Designing a minibinder against a redoxin domain-containing protein

Target sequence: MATALLLATVTVSYARAQGTVGDFTVQKTGGGSASLSAYNGQKAVVVVFMNPACAYTRLYQERLAALNSAYSGKGVQFMFVNVPINLDGAEGSGGSLATFTDDGAASAALGVSKTTEAVVLQPAGSGFAVRYRGAIDDNPQVASGVQQHYLQQVLDNVLAGRPAGVADKRAAGCLIKR

Starting binder: DDEFLDYIKKKFKQYDDPQAEKILKRLKNGEGITSEELEYFEDFFEFNNEDFYDDFYKFLKKRLR

Predicted structure:
């Protein structure tokens, strides 16, 4: 009977599913706070942790600004969050993109240990499903050398109502201080 | 080991990476490396092809504390 084999397959797939995250709150650089749940009307939320003293933050600044510009009108909310890193003398803001700060609680809630490791979240019931956690693209050092645009591919798939289509990719970044 | 680390520090200047520079300074002072710092360099080499990778990785493994 073929039916029993299909049920076992579904059970295994379900046990490997990406998790969901509950609400978390980050501080706004100008005062006040924002919760992830404020964006439950968006098609997706992209969270990227940043610090201006981090080389990877500087290398991705322009690419992240371009992605934000290209996708914000399509129902994608970017949350650029300044965090402390393991570097003495790091400045407080993440340049022109970071409008939030966090002391490590949000990065811990999302399972992110590095700056510029992007998380794509999609509203799902009372929380947010994690669709992707990983590198923005395959070439942090040289934008013109990028061959795989992971974050863009994930966003296009999610906006089309498809699965992310990209397995989580190892990111390079600066270690977030906790 | 001082000459090797000076060579590595020169190679890393092209990347303008303060975190790498901080770790390399500690190594030159005779200090060890943490597993998180080793991961930082492993991530670097995932995205950057350099001919010094094998020798530097072996050096880092010996200094893991």
């Amino acid at each position: 009977m073929a039916t029993a084999l299909l049920l076992a397959t579904v059970t295994v797939s379900y046990a490997r599913a990406q998790g969901t995250v509950g609400d978390f709150t980050v501080q706004k650089t100008g005062g006040g706070s924002a919760s992830l749940s404020a964006y439950n009307g968006q098609k997706a939320v992209v969270v990227v942790f940043m610090n201006p003293a981090c080389a990877y933050t500087r290398l991705y600044q322009e690419r992240l600004a371009a992605l934000n510009s290209a996708y914000s009108g399509k129902g994608v909310q970017f949350m650029f969050v300044n965090v402390p890193i393991n570097l003495d003398g790091a400045e407080g803001s993440g340049g022109s993109l970071a409008t939030f700060t966090d002391d490590g609680a949000a990065s811990a809630a999302l399972g992110v240990s590095k700056t510029t490791e992007a998380v794509v979240l999609q509203p799902a019931g009372s929380g947010f499903a994690v669709r992707y956690r990983g590198a923005i693209d395959d070439n942090p050092q040289v934008a013109s050398g990028v061959q795989q645009h992971y974050l863009q591919q994930v966003l296009d798939n999610v906006l089309a109502g498809r699965p992310a289509g990209v397995a989580d990719k190892r990111a390079a970044g600066c270690l977030i201080k906790r | 080991d001082d000459e090797f680390l000076d060579y590595i520090k020169k190679k890393f200047k092209q990347y303008d990476d303060p975190q790498a520079e901080k770790i390399l300074k500690r190594l030159k002072n005779g200090e060890g490396i943490t597993s998180e710092e080793l991961e930082y360099f492993e991530d670097f080499f995932e995205f950057n092809n350099e001919d010094f990778y094998d020798d530097f990785y072996k050096f880092l493994k010996k200094r893991l504390r």

All structures and changes in binding described here come from computation, not measurement.

What do Y15R, D17S and E37K do together to the starting binder, our first reference?

Prediction: Binding is greatly impaired. In the reference, binder Y15 rests against target Q141, binder D17 against target A55, and binder E37 grazes target L175. The mutant has no reliable placement on the target. Its added positive charge may be unwelcome near the target's basic residues, but no single replacement can be blamed.

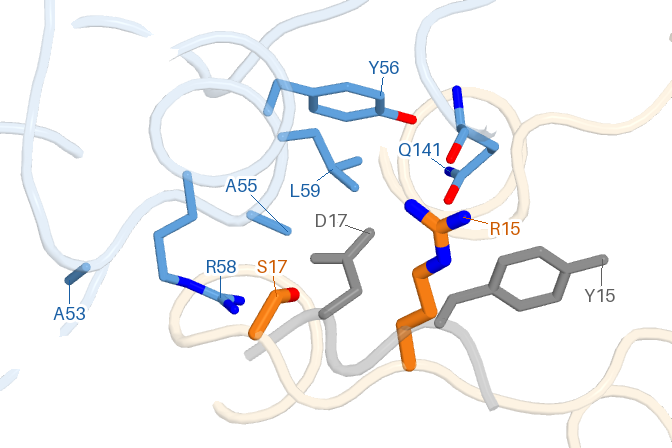
Y15R and D17S overlaid on the reference pose near target A55, R58 and Q141, with old side chains gray, new ones orange and target residues blue. Only one of the repeated predictions is pictured each time, with dashes for its possible hydrogen bonds; only those that persist from model to model count as bonds in the text.

How does P18L, in the binder's second helix, affect binding?

Prediction: Affinity rises. Leucine keeps proline's contact with target L87, while binder Q19 gains contact with target L175 and binder D17 eases away from target A55. A larger, more flexible nonpolar side chain may fit this hydrophobic spot better. P18L enters the reference.

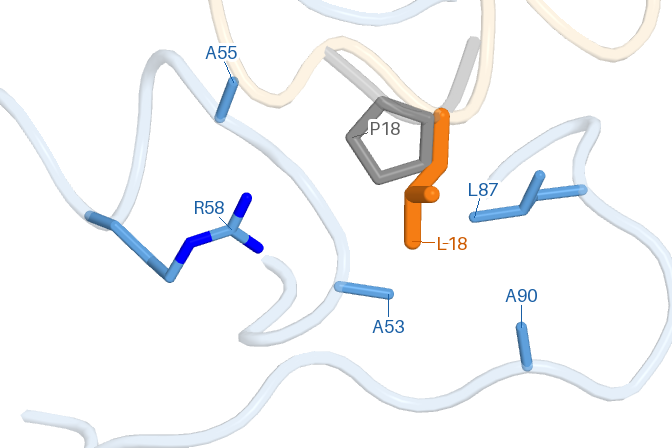
P18L beside target A53, A55 and L87.

What happens with D17Q, in the loop between the binder's first two helices?

Prediction: The mutant falls far behind, with no dependable pose. The aspartate only brushes target A55 and Y56, so these contacts do not explain the size of the loss.

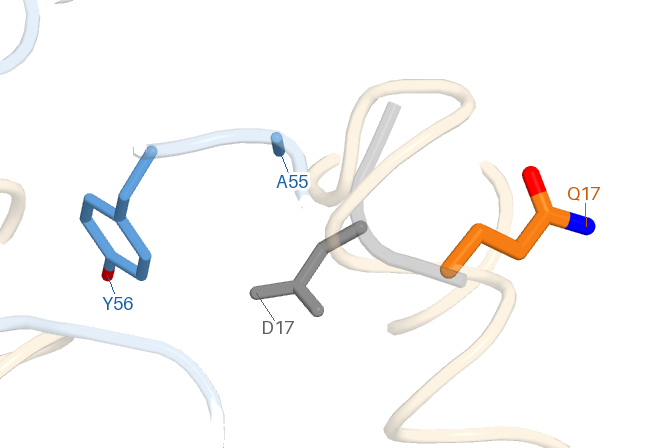
D17Q overlaid on the reference pose near target A55 and Y56.

And E36D, in the binder's third helix?

Prediction: Affinity drops sharply, and the binding mode becomes uncertain. The glutamate makes only a glancing contact with target L175. Aspartate keeps the charge but is shorter and less favorable in helices, either of which might matter.

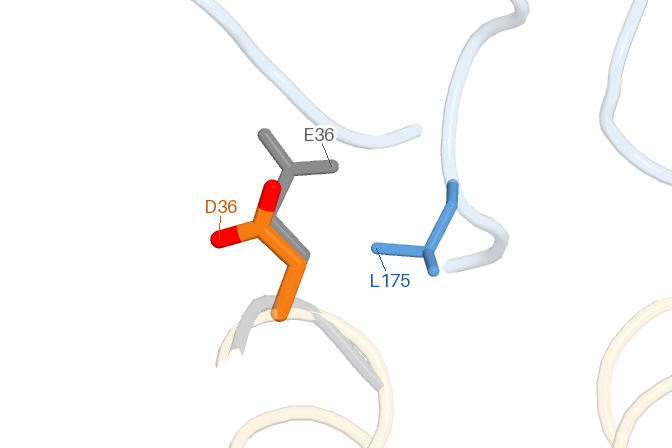
E36D overlaid on the reference pose near target L175.

What does D51K do in the loop after the binder's third helix?

Prediction: This is a far poorer binder, with no trustworthy pose. D51 has no lasting contact with the target, so any effect of reversing its charge is presumably indirect.

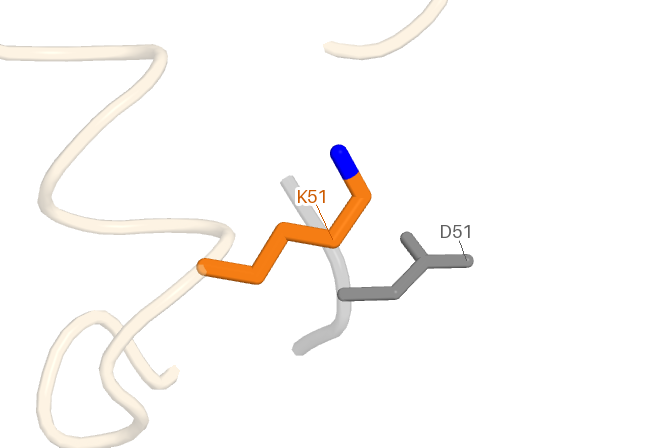
D51K overlaid on the reference pose, with no target residue close enough to draw.

How do D17Q, L27V and E36D fare in combination?

Prediction: They impair binding severely, leaving the pose unresolved. Binder L27, in the second helix, makes no steady target contact. The other two replacements are each damaging alone, so we learn little about valine here.

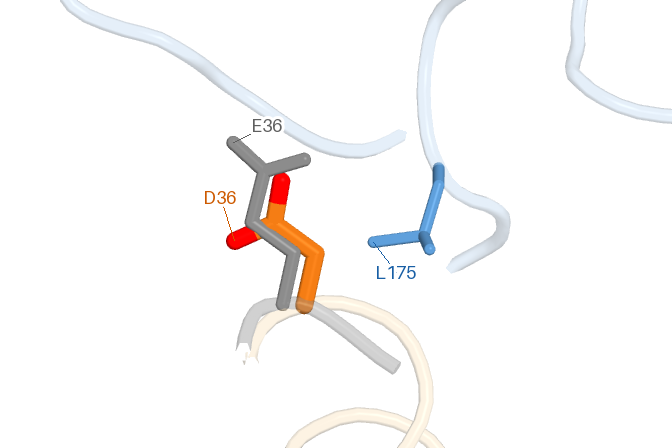
E36D from this mutant, overlaid on the reference pose near target L175.

What about D16G, D17Q and F47Y together?

Prediction: The mutant comes out ahead. In the binder's loop, G16 gives up aspartate's salt bridge and backbone hydrogen bond to target R58, while Q17 settles against target Y56. In the third helix, Y47 keeps phenylalanine's contacts with target D138, P140 and A172 and adds a hydrogen bond to the backbone of target R170. Binder D43 also gains packing against target R170 and A171.

D17Q is harmful alone, so its effect evidently depends on its companions, perhaps because glycine lets the loop bend differently. All three replacements are carried forward.

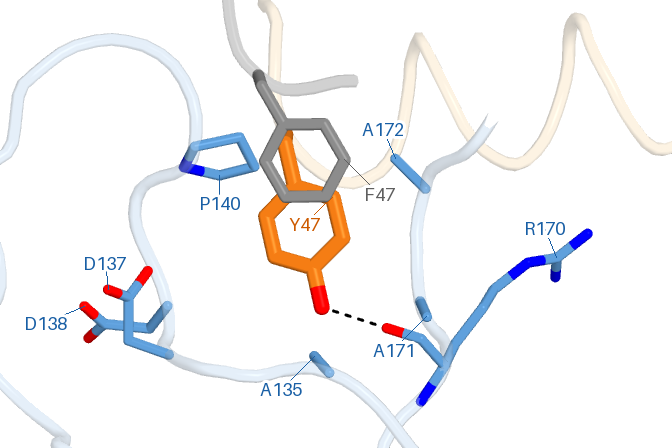
F47Y among target D138, P140, R170 and A172.

What if Y47F restores the binder's original phenylalanine?

Prediction: Affinity falls steeply, and no clear pose remains. This removes only the hydroxyl, the likely partner of the target R170 backbone. That bond appears important with G16 and Q17 present, although earlier references dock without it.

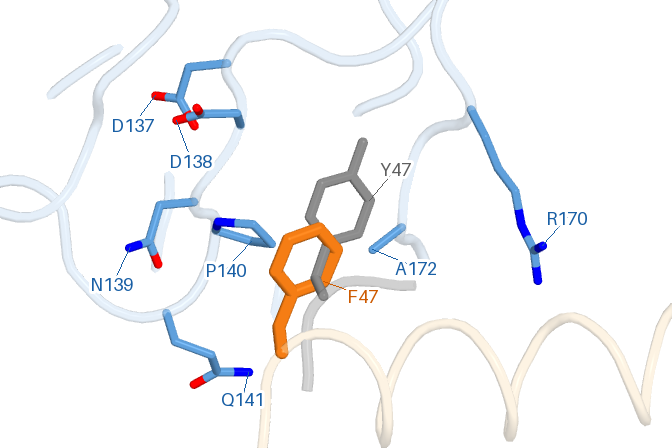
Y47F near target D138, P140, R170 and A172.

What follows from K22S, in the binder's second helix?

Prediction: Affinity increases. Lysine forms a salt bridge with target D88, hydrogen-bonds to target N86 and lies against target L87, whereas serine just grazes L87. Binder D43 also loses its packing against target R170. These losses do not explain the gain, though a small side chain may leave this target loop more room. The reference now includes S22.

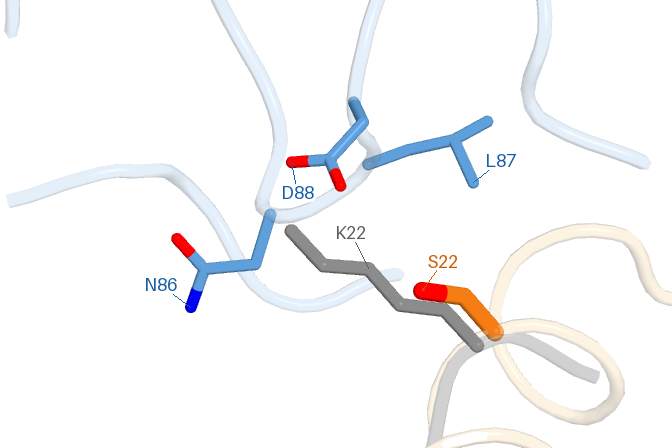
K22S facing target N86, L87 and D88.

How does the binder's third helix take F44Y?

Prediction: The result is a much poorer binder. Both rings lightly touch target Y56, and tyrosine also reaches target Q141. Binder L18 and N48 gain contacts, but binder Y15, Q17 and E46 lose their packing on target Q141, Y56 and R170, respectively. The hydroxyl finds no hydrogen bond with the target and may unsettle its neighbors.

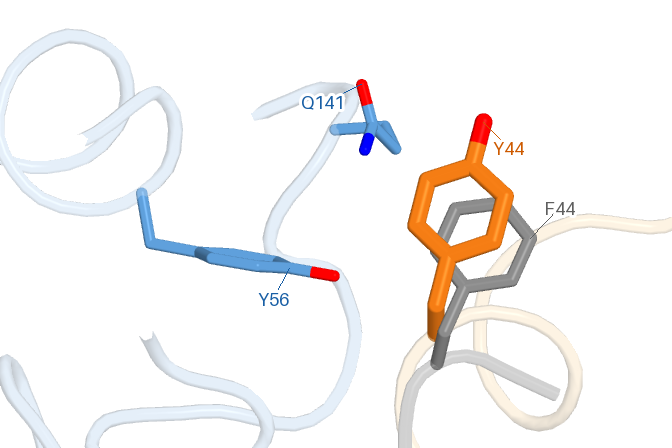
F44Y near target Y56 and Q141.

What is the effect of Q19M, in the binder's second helix?

Prediction: Binding is badly impaired, and the mutant cannot be placed reliably. Glutamine hydrogen-bonds to the backbones of target N86 and L175 while nestling against target C174. Methionine is similar in size but lacks the amide, which probably ties the binder to both target loops.

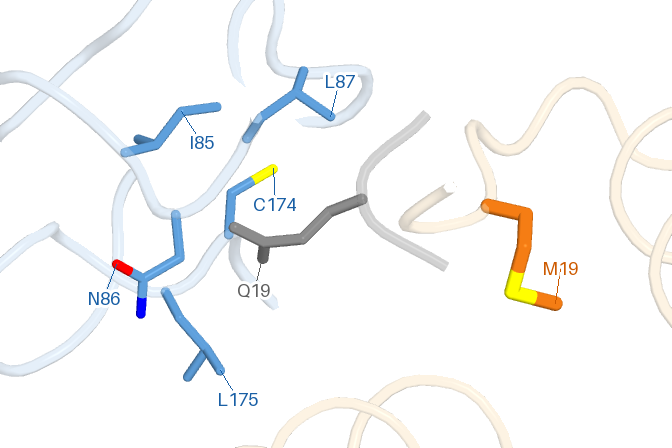
Q19M overlaid on the reference pose near target N86, C174 and L175.

Where does E42S, in the third helix, leave the binder?

Prediction: It comes out far behind. Glutamate forms a salt bridge with target R170, which the short, neutral serine scarcely reaches. Losing that charge pair is the likely cause.

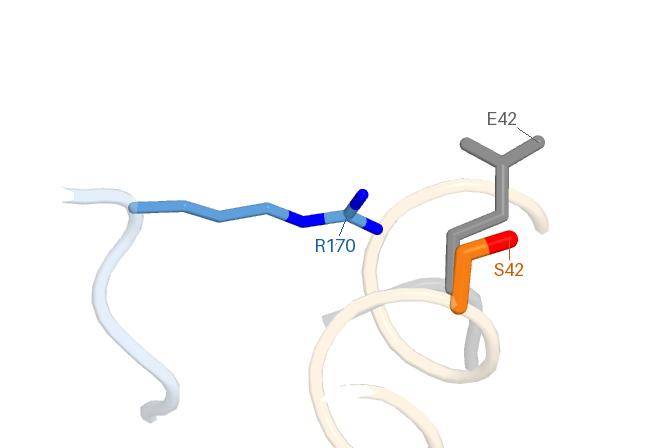
E42S beside target R170.

How does Q17Y in the binder's loop compare?

Prediction: Affinity decreases. Tyrosine keeps the contact with target Y56, adds one with target A55 and hydrogen-bonds to target Q141. However, binder Y15 loses its hold on Q141, suggesting that the bulky ring gains its contacts at a neighbor's expense.

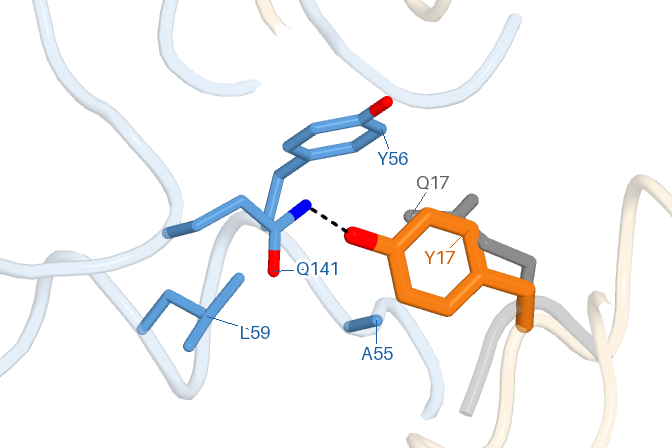
Q17Y among target A55, Y56 and Q141.

And Q17K at the same position?

Prediction: Affinity falls dramatically, with no convincing pose. Lysine replaces the neutral amide lying against target Y56 with a positive charge, which may sit poorly near target R58.

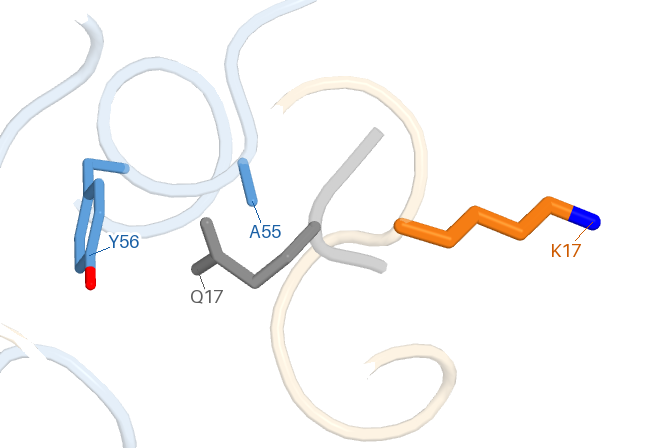
Q17K overlaid on the reference pose near target A55 and Y56.

What comes of combining Q17M, E36D and E39K?

Prediction: The mutant is a far poorer binder. M17 still lies against target Y56, but D36 only skims target L175, where glutamate packs. K39, like the glutamate it replaces, grazes target R170, now with a like charge. The binder shifts, breaking the backbone hydrogen bond from its G16 to target R58 and the contact of its D43 with target A172. E36D is suspect from its earlier showing, but the blame cannot be divided.

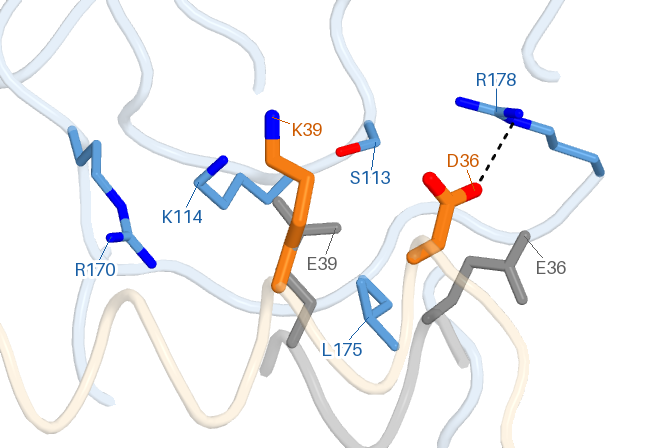
E36D and E39K near target K114, R170 and L175.

What do K10R, N29R and Y40F do together?

Prediction: They improve binding. Binder position 10, in the first helix, stays clear of the target. In the second helix, R29 forms a salt bridge with target D88, where asparagine has no steady contact. In the third, F40 keeps tyrosine's packing on target G173, C174 and L175. Binder Q17 also gains a hydrogen bond to target Y56 and contact with target A55, and binder E37 settles onto target L175. The new salt bridge is a plausible contributor, but no replacement is tested alone. All three are kept.

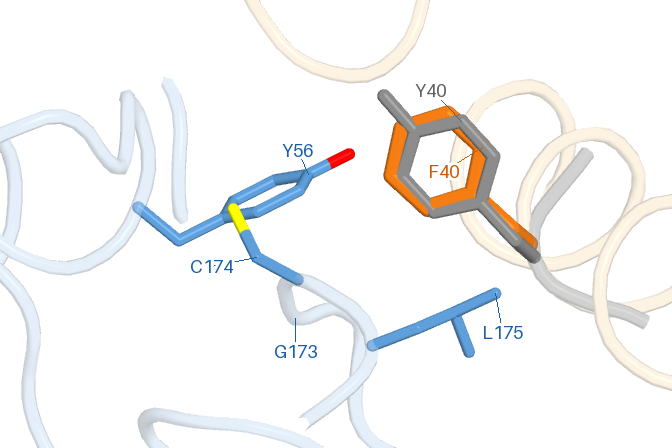
Y40F beside target Y56, G173, C174 and L175.

This last mutant is the best design overall and a far better predicted binder than the start. It carries K10R, D16G, D17Q, P18L, K22S, N29R, Y40F and F47Y.

Final binder: DDEFLDYIKRKFKQYGQLQAESILKRLKRGEGITSEELEFFEDFFEYNNEDFYDDFYKFLKKRLR

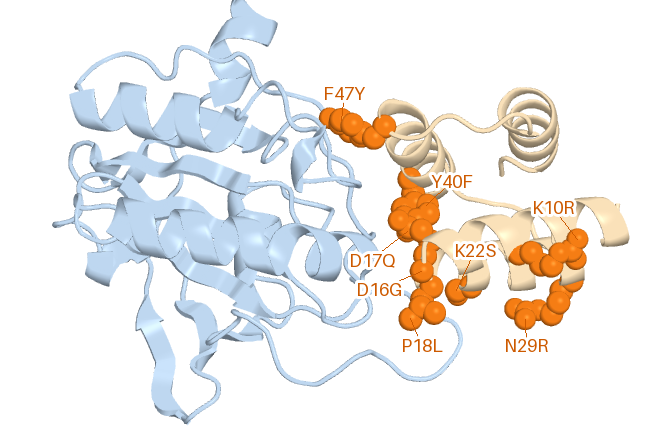
The final complex, with the target pale blue, the binder pale orange and side chains that differ from the start as orange spheres.

The predictions favor a binder that combines nonpolar packing with hydrogen bonds to the target's loop backbones. Binder position 19 calls for glutamine, bridging target N86 and L175, and position 47 for tyrosine, lying on target P140 and bonding to the R170 backbone. Leucine suits position 18, near target A53 and L87, while an aromatic ring at 40 covers target G173 to L175. With glycine at 16, glutamine at 17 fits against target Y56.

Charges are best kept complementary: acidic binder residues at 42 and 43 face target R170 and K114, and basic ones at 25 and 29 face target D88, with a small serine at 22. The predictions argue against lysine at binder positions 17 or 51, tyrosine at 17 or 44, and shorter side chains at 36 or 42.